Side-chain chemistry of an antibody interface with a Leucobacter luti helix-turn-helix protein

The site on this helix-turn-helix protein from Leucobacter luti poses a problem of mixed chemistry. A small hydrophobic patch lies among aspartates, arginines and exposed backbone, so a binder must cover nonpolar surface while finding partners for the polar groups it takes out of water. The binder here is an antibody Fv, with heavy (HC) and light (LC) chains each numbered sequentially. Every structure is computed, and every outcome reflects a model's assessment of the predicted interface rather than a measurement.

Target sequence: MRTFGDNVRAQRMQRGLSQQVISADLHMDQSFFASIERGKRNLTFKTAQKIADGLDVDLLTLLTLAPELPNDKNKEGSPT

Starting design: VH: EVKLQESGPSLVKPSQTLSLTCSVTGDSVTTNYWSWIRQFPGNRLEYMGFVSPRELIIYNPSLKSRISITRDTSKNQYYLDLNSVTTEDTAVYYCANIGLGYWGQGTTVTVSS VL: DIELTQSPATLSVTPGNSVSISCRASQSVTNSDGENYLFWYQQKSHESPRLLIKYVSTLESGIPSRFSGSGSGTDFTLSINSVETEDLAVYFCQQNLNSPATFGGGTKLEIK

Predicted structure:
């Protein structure tokens, strides 16, 4: 779960969100959310999908390493 | 490109409700955290509140009894209502997403008799 | 609320010289993961604020490298190396660790 936690953290920070705000939005204990980002939890698929939905990204994106792209990471959260 | 545009009256009388609209283009009001921020004469910025993608709404406690933030997904807009205004509410009002650095151009609202 | 105190309130500089702006938080803006949720904005006359720096030291895309940030915990600094006339603006620090987000009182940079 460390790759998932690292990707969650990256996606949240890209959006400028605190752990306080996103955990409140997801109805999730902030300490539990923080432990997920540190890779300290074995997650159910349901919990992982809930976080992916909360970040508006595909779960697969959070489970895999994204290819390195020049100057595109800040734009991946850009409006469609 | 995400664009935010404020609209509403520039003059409001004391005790009335200030109502502003933010029109969002290039993104959906359902996918991001959309906020209202105001700037007083003398430059001081105040974060007023936001609405989340799941409609969590959090207000600055200093405004809690007077503020309402709502949205309309069909128009891709979100709104500010500030009740019982006084001259101390005179400010430039911005719609924004501060985490992503998106700001509208701002609209000046003067509260005066 | 986390209060942010900026100093100085006004700063005058000759182009080509360097300046520093201080931002002090009333409590730590460091998250449990060690990241500091401190941001810097530039606002030119009659414009909306423009994001300069995220997370203390990460320059936003398109921001000149003469801008830099440093600090941790409660004490932070925005530095402008070799100020240019286009840098005339008010500069704000902002924290986004705890709701509500808060801003510093601003520092006016004037060009001599």
């Amino acid at each position: 779960m460390r790759t998932f936690g690292d990707n969650v953290r990256a996606q949240r920070m890209q959006r400028g969100l605190s752990q306080q705000v996103i955990s409140a939005d997801l109805h999730m204990d902030q300490s539990f959310f923080a432990s997920i980002e540190r890779g300290k939890r074995n997650l159910t698929f349901k919990t992982a999908q809930k976080i992916a939905d909360g970040l508006d990204v595909d779960l697969l994106t959070l489970l895999t390493l994204a290819p390195e792209l020049p100057n595109d990471k800040n734009k991946e959260g850009s409006p469609t | 490109e995400v664009k935010l545009q404020e609209s509403g009256p520039s003059l409001v009388k004391p005790s009335q409700t200030l109502s502003l609209t933010c029109s969002v283009t290039g993104d959906s009001v359902t996918t991001n955290y959309w906020s209202w921020i105001r700037q007083f004469p003398g430059n001081r910025l105040e974060y007023m509140g936001f609405v989340s993608p799941r409609e969590l709404i959090i207000y600055n406690p200093s405004l809690k009894s007077r503020i309402s933030i709502t949205r309309d997904t069909s128009k891709n807009q979100y709104y500010l209502d500030l009740n019982s205004v006084t001259t101390e509410d005179t400010a430039v009002y911005y719609c924004a997403n501060i985490g992503l650095g998106y700001w509208g151009q701002g609209t000046t609202v003067t509260v005066s008799s | 609320d986390i209060e942010l105190t900026q100093s100085p309130a006004t700063l005058s500089v000759t182009p080509g010289n360097s300046v520093s702006i201080s931002c002090r938080a009333s409590q730590s803006v460091t998250n449990s993961d060690g990241e500091n949720y401190l941001f810097w904005y530039q606002q030119k006359s009659h414009e909306s604020p423009r994001l300069l720096i995220k997370y203390v030291s990460t320059l936003e895309s398109g921001i000149p490298s003469r801008f830099s940030g440093s600090g941790s915990g409660t004490d932070f600094t925005l530095s402008i190396n070799s100020v240019e006339t286009e840098d005339l603006a008010v500069y704000f620090c902002q924290q986004n660790l705890n709701s509500p987000a808060t801003f510093g009182g601003g520092t006016k940079l004037e060009i001599k």

Antibody residues carry a chain label, and unlabelled residues belong to the target. Initially, HC Y33, HC S52 and HC R54 converge on D25, while HC Y33 and HC F50 cover V21. LC D33 and LC E35 face the basic patch around R9. Each variant is made from, and compared with, the incumbent, the best design so far.

1. With HC R54S and HC G99D, predicted affinity decreases sharply. In the incumbent, HC R54 forms a salt bridge with D25, lies against L26 and hydrogen-bonds to the G54 backbone, while HC G99 grazes Q14, R15 and G16. The variant cannot be placed reliably on the target. Losing the arginine is a plausible cause, although the new aspartate may contribute.

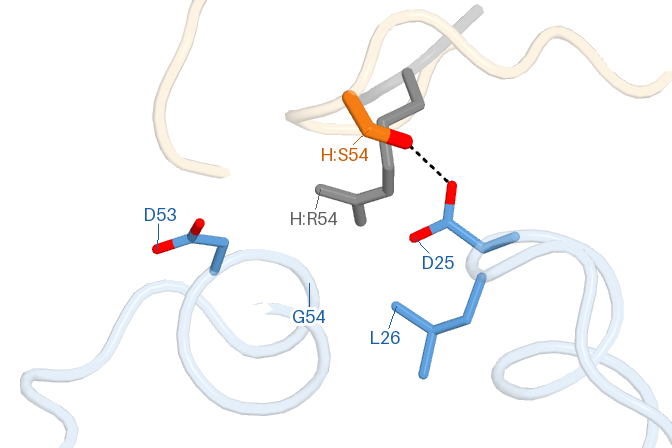
HC R54S is shown with target D25, L26 and G54, with the old side chain gray, the new one orange and target residues blue. Throughout, dashed lines are the polar contacts of just the one model drawn; a bond that most other predictions lack is treated as absent in the text.

2. The variant carrying LC V56A and LC N96T ranks better and becomes the incumbent. LC position 56 makes no lasting contact in either form, and the threonine gives up a hydrogen bond to the G16 backbone for a glancing contact with S18. The antibody repositions: HC I98 meets L17, HC L100 leaves R15, and LC D33 exchanges R12 for R38 as a salt-bridge partner. The gain may come from this rearrangement.

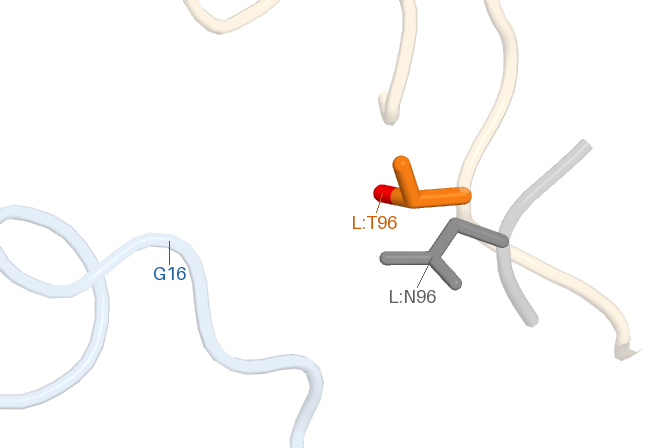
LC N96T is shown beside target G16.

3. Computed binding goes down steeply with HC G99L and LC D33Q. The leucine adds packing against G16. The glutamine keeps a hydrogen bond to Q19 and removes a like charge near E37, but forfeits the salt bridges to R9 and R38. Those attractions may outweigh everything gained.

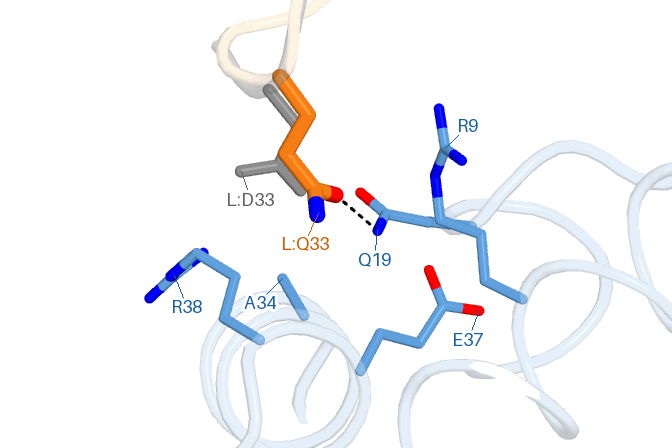
LC D33Q is shown among target R9, Q19, E37 and R38.

4. HC G101D with LC Y37N increases predicted affinity, and both mutations are carried forward. HC position 101 has no stable contact before or after. The asparagine only brushes S18, whereas the tyrosine rested against it and hydrogen-bonded to R12, and LC E35 loses its salt bridge to R9. These losses do not explain the improvement.

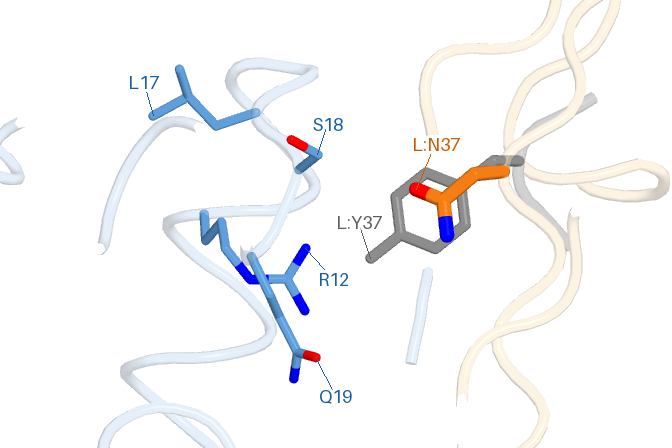
LC Y37N is shown with target R12, L17, S18 and Q19.

5. Combining HC S52H and HC D101E makes the antibody much less likely to bind, by the model. The histidine still hydrogen-bonds to D25, and the glutamate scarcely reaches Q14. However, the pose changes, and HC R54 moves against D53, losing its D25 salt bridge, L26 packing and G54 hydrogen bond. A bulky ring replacing the serine may displace this neighbouring arginine.

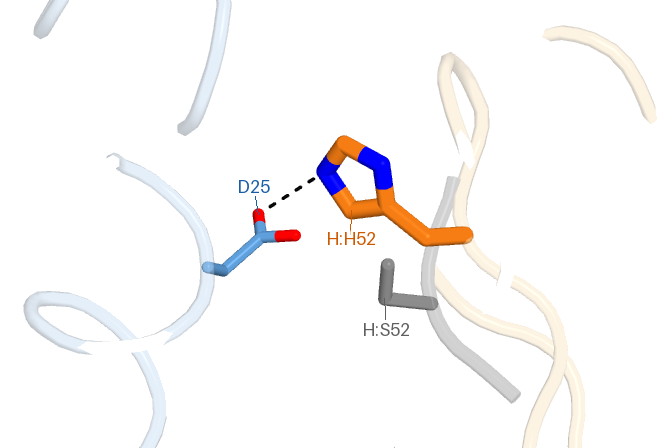
HC S52H is shown next to target D25.

6. The pair HC I98S and LC T58R ranks worse. The serine trades nonpolar contact with L17 for a hydrogen bond to the R15 backbone. The arginine reaches M13, which the threonine did not, while LC Y55 loses its bond to that residue's backbone. Either uncovering L17 or disturbing the tyrosine could account for the decline.

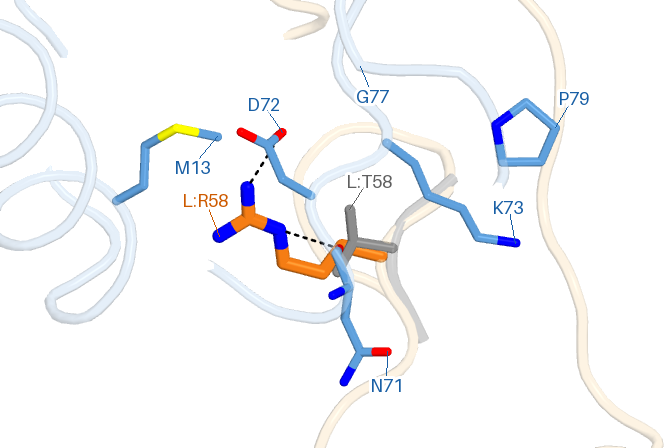
LC T58R is shown with target M13, N71, D72 and K73.

7. HC F50Y together with HC S52P sends computed binding far down. The aromatic contact with V21 survives, but proline has no hydroxyl to donate a hydrogen bond to D25. In the altered pose, HC R54 turns to D53 and gives up its packing with D25 and L26 and its bond to G54. A new backbone hydrogen bond from LC T96 to S18 apparently cannot compensate.

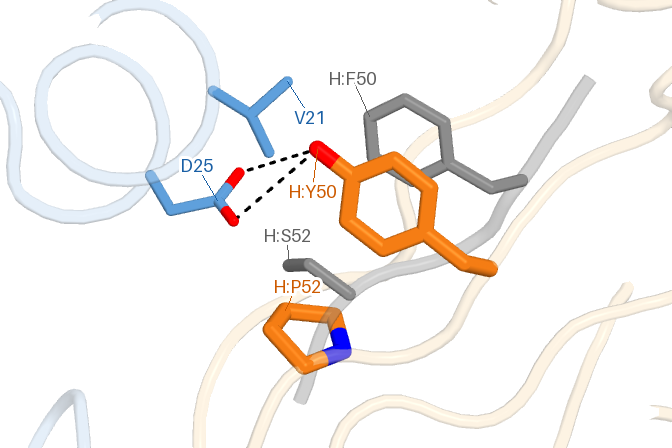
HC F50Y and HC S52P are shown with target V21 and D25.

8. For LC D33Y with LC L97E, predicted affinity decreases. The tyrosine lies against A34 and R38 but cannot reproduce the aspartate's salt bridges, and LC position 97 stays peripheral. Hydrogen bonds from LC N31 to Q19 and from the LC S99 backbone to Q20 also disappear, although LC E35 regains R9. Packing seems a poor substitute for charge here.

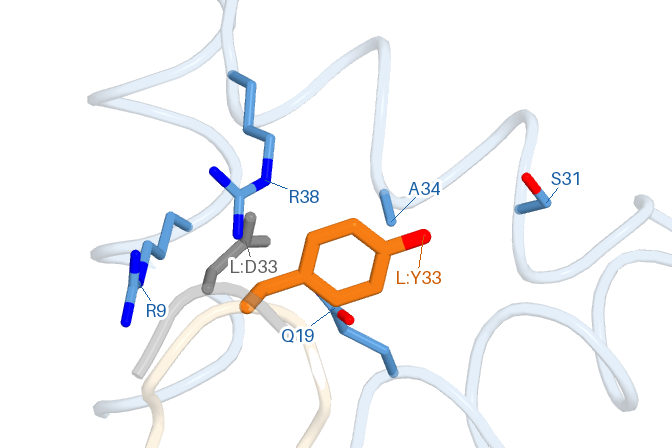
LC D33Y is shown among target R9, Q19, A34 and R38.

9. HC G99Q and LC L97E leave computed binding essentially unchanged. The glutamine settles against R15 as the pose adjusts, and the glutamate only skims Q20. Since LC L97E is tolerated here, LC D33Y is the likelier cause of the preceding decline.

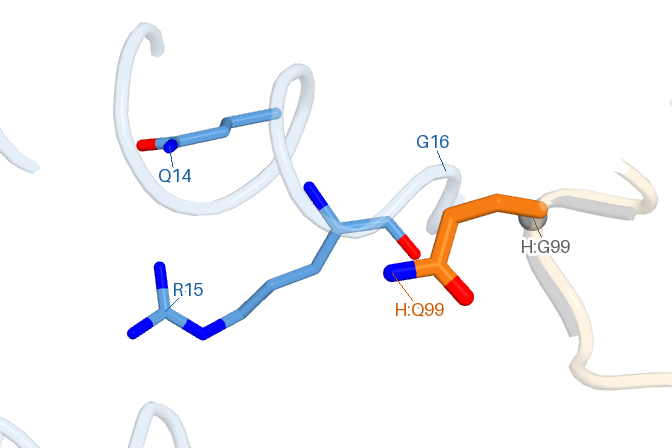
HC G99Q is shown beside target Q14, R15 and G16.

10. With HC F50S and HC L56V, the model finds binding less likely. The valine still touches A24 and D25, but the serine loses the phenylalanine's contact with V21. The antibody shifts, and HC R54 gains a backbone hydrogen bond to D25 while losing its bond to G54. LC N31 also releases Q19. Reduced hydrophobic cover over V21 is a reasonable explanation.

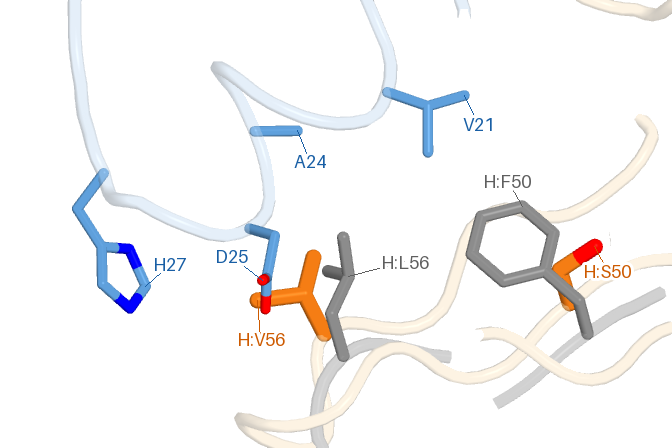
HC L56V and HC F50S are shown with target V21, A24 and D25.

11. The variant with HC I57T and HC D101G ranks about level with the incumbent, which is retained. Neither position engages the target consistently. Restoring the glycine at no evident cost suggests that LC Y37N mattered more in variant 4, although the accompanying mutation prevents a clean test.

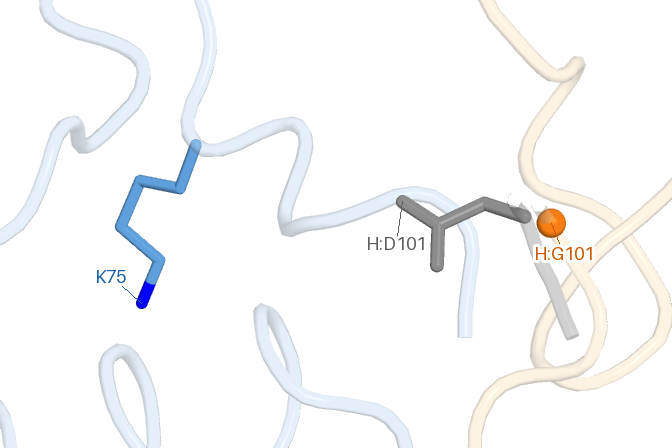
HC D101G is shown with target K75.

12. LC Y55I plus LC S99G lowers predicted affinity. The isoleucine preserves contact with M13 but cannot hydrogen-bond to its backbone, and the glycine loses the serine's main-chain and side-chain bonds to Q20. The pose moves and LC E35 recovers R9, but the lost hydrogen bonds probably count for more.

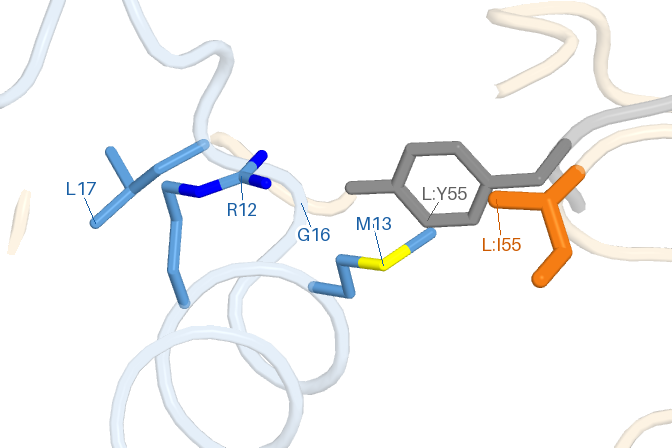
LC Y55I is shown with target R12, M13, G16 and L17.

13. Computed binding holds roughly steady with HC F50W and LC Y55W, and neither is kept. HC W50 still covers V21, while LC W55 retains the M13 backbone bond and extends to G16 and L17. The shifted pose adds packing elsewhere and a salt bridge from LC E35 to R9, but costs LC S99 a bond to Q20. Tryptophan appears to fill both existing roles without net benefit.

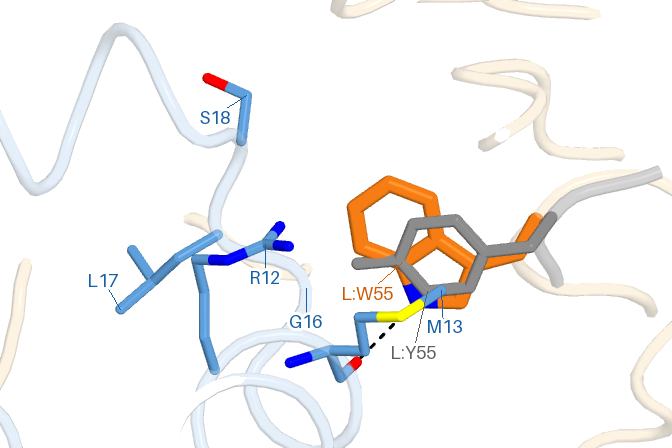
LC Y55W is shown near target M13, G16, L17 and S18.

14. The combination of HC Y33P and LC L97Y ranks far worse. No dependable bound arrangement emerges, so only the former contacts can guide interpretation. HC Y33 covered L17 and V21 and hydrogen-bonded to D25, whereas LC L97 was marginal. Loss of that ring and hydroxyl, perhaps with loop distortion by proline, is the more probable cause.

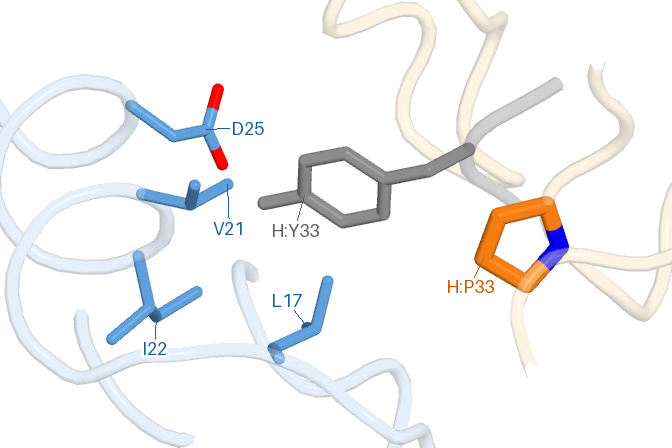
HC Y33P is shown with target L17, V21, I22 and D25.

15. With HC T31R and HC G99L, predicted affinity increases, and the variant replaces the incumbent. The arginine turns a faint contact with D56 into a salt bridge, and the leucine rests against G16, which the glycine hardly reached. Either or both may help. The leucine's presence here also points to LC D33Q as the liability in variant 3, although the backgrounds differ.

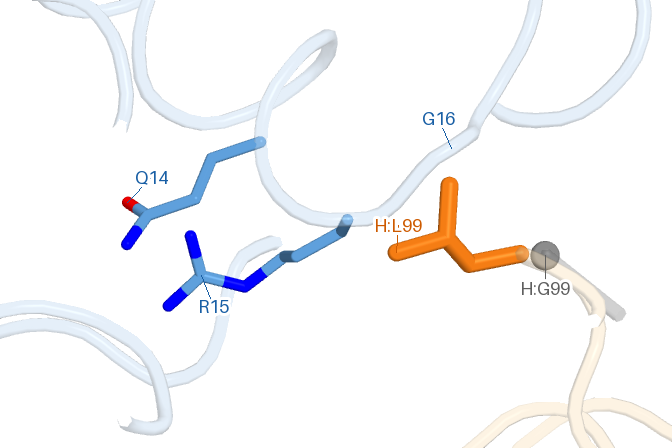
HC G99L is shown beside target Q14, R15 and G16.

Variant 15 is the best design overall, ranking far better than the start with a confidently predicted interface. It carries HC T31R, HC G99L, HC G101D, LC Y37N, LC V56A and LC N96T.

Final design: VH: EVKLQESGPSLVKPSQTLSLTCSVTGDSVTRNYWSWIRQFPGNRLEYMGFVSPRELIIYNPSLKSRISITRDTSKNQYYLDLNSVTTEDTAVYYCANILLDYWGQGTTVTVSS VL: DIELTQSPATLSVTPGNSVSISCRASQSVTNSDGENNLFWYQQKSHESPRLLIKYASTLESGIPSRFSGSGSGTDFTLSINSVETEDLAVYFCQQTLNSPATFGGGTKLEIK

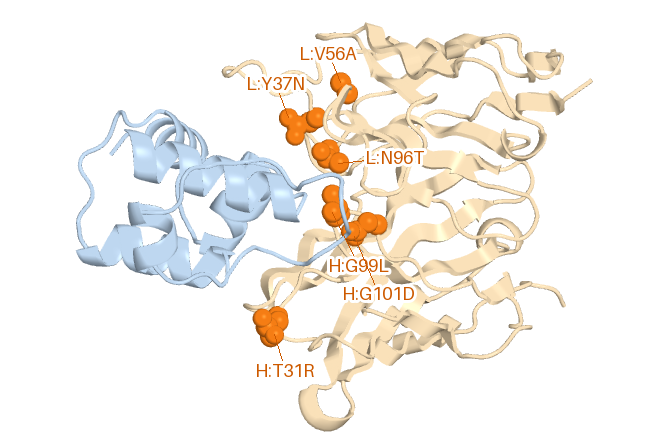
The whole final complex is shown with the target pale blue, the antibody pale orange and side chains that differ from the start as orange spheres.

Because the mutations come in pairs, preferences at single positions remain inferences. The predictions favor an interface centred on D25, with tyrosine at HC 33, a small hydrogen-bond donor at HC 52 and an arginine at HC 54 that also reaches the G54 backbone. Beside this centre they favor nonpolar cover for V21 and L17, from an aromatic ring at HC 50 and an aliphatic side chain at HC 98. Arginine at HC 31, facing D56, and leucine at HC 99 are favored together.

On the light chain, the predictions favor an acid at LC 33 facing R9 and R38, an aromatic hydrogen-bond donor at LC 55 for M13, and serine at LC 99 for Q20. They disfavor neutralizing that acid, replacing the hydrophobic cover with small polar residues, and introducing bulk or proline where it disturbs the network around D25.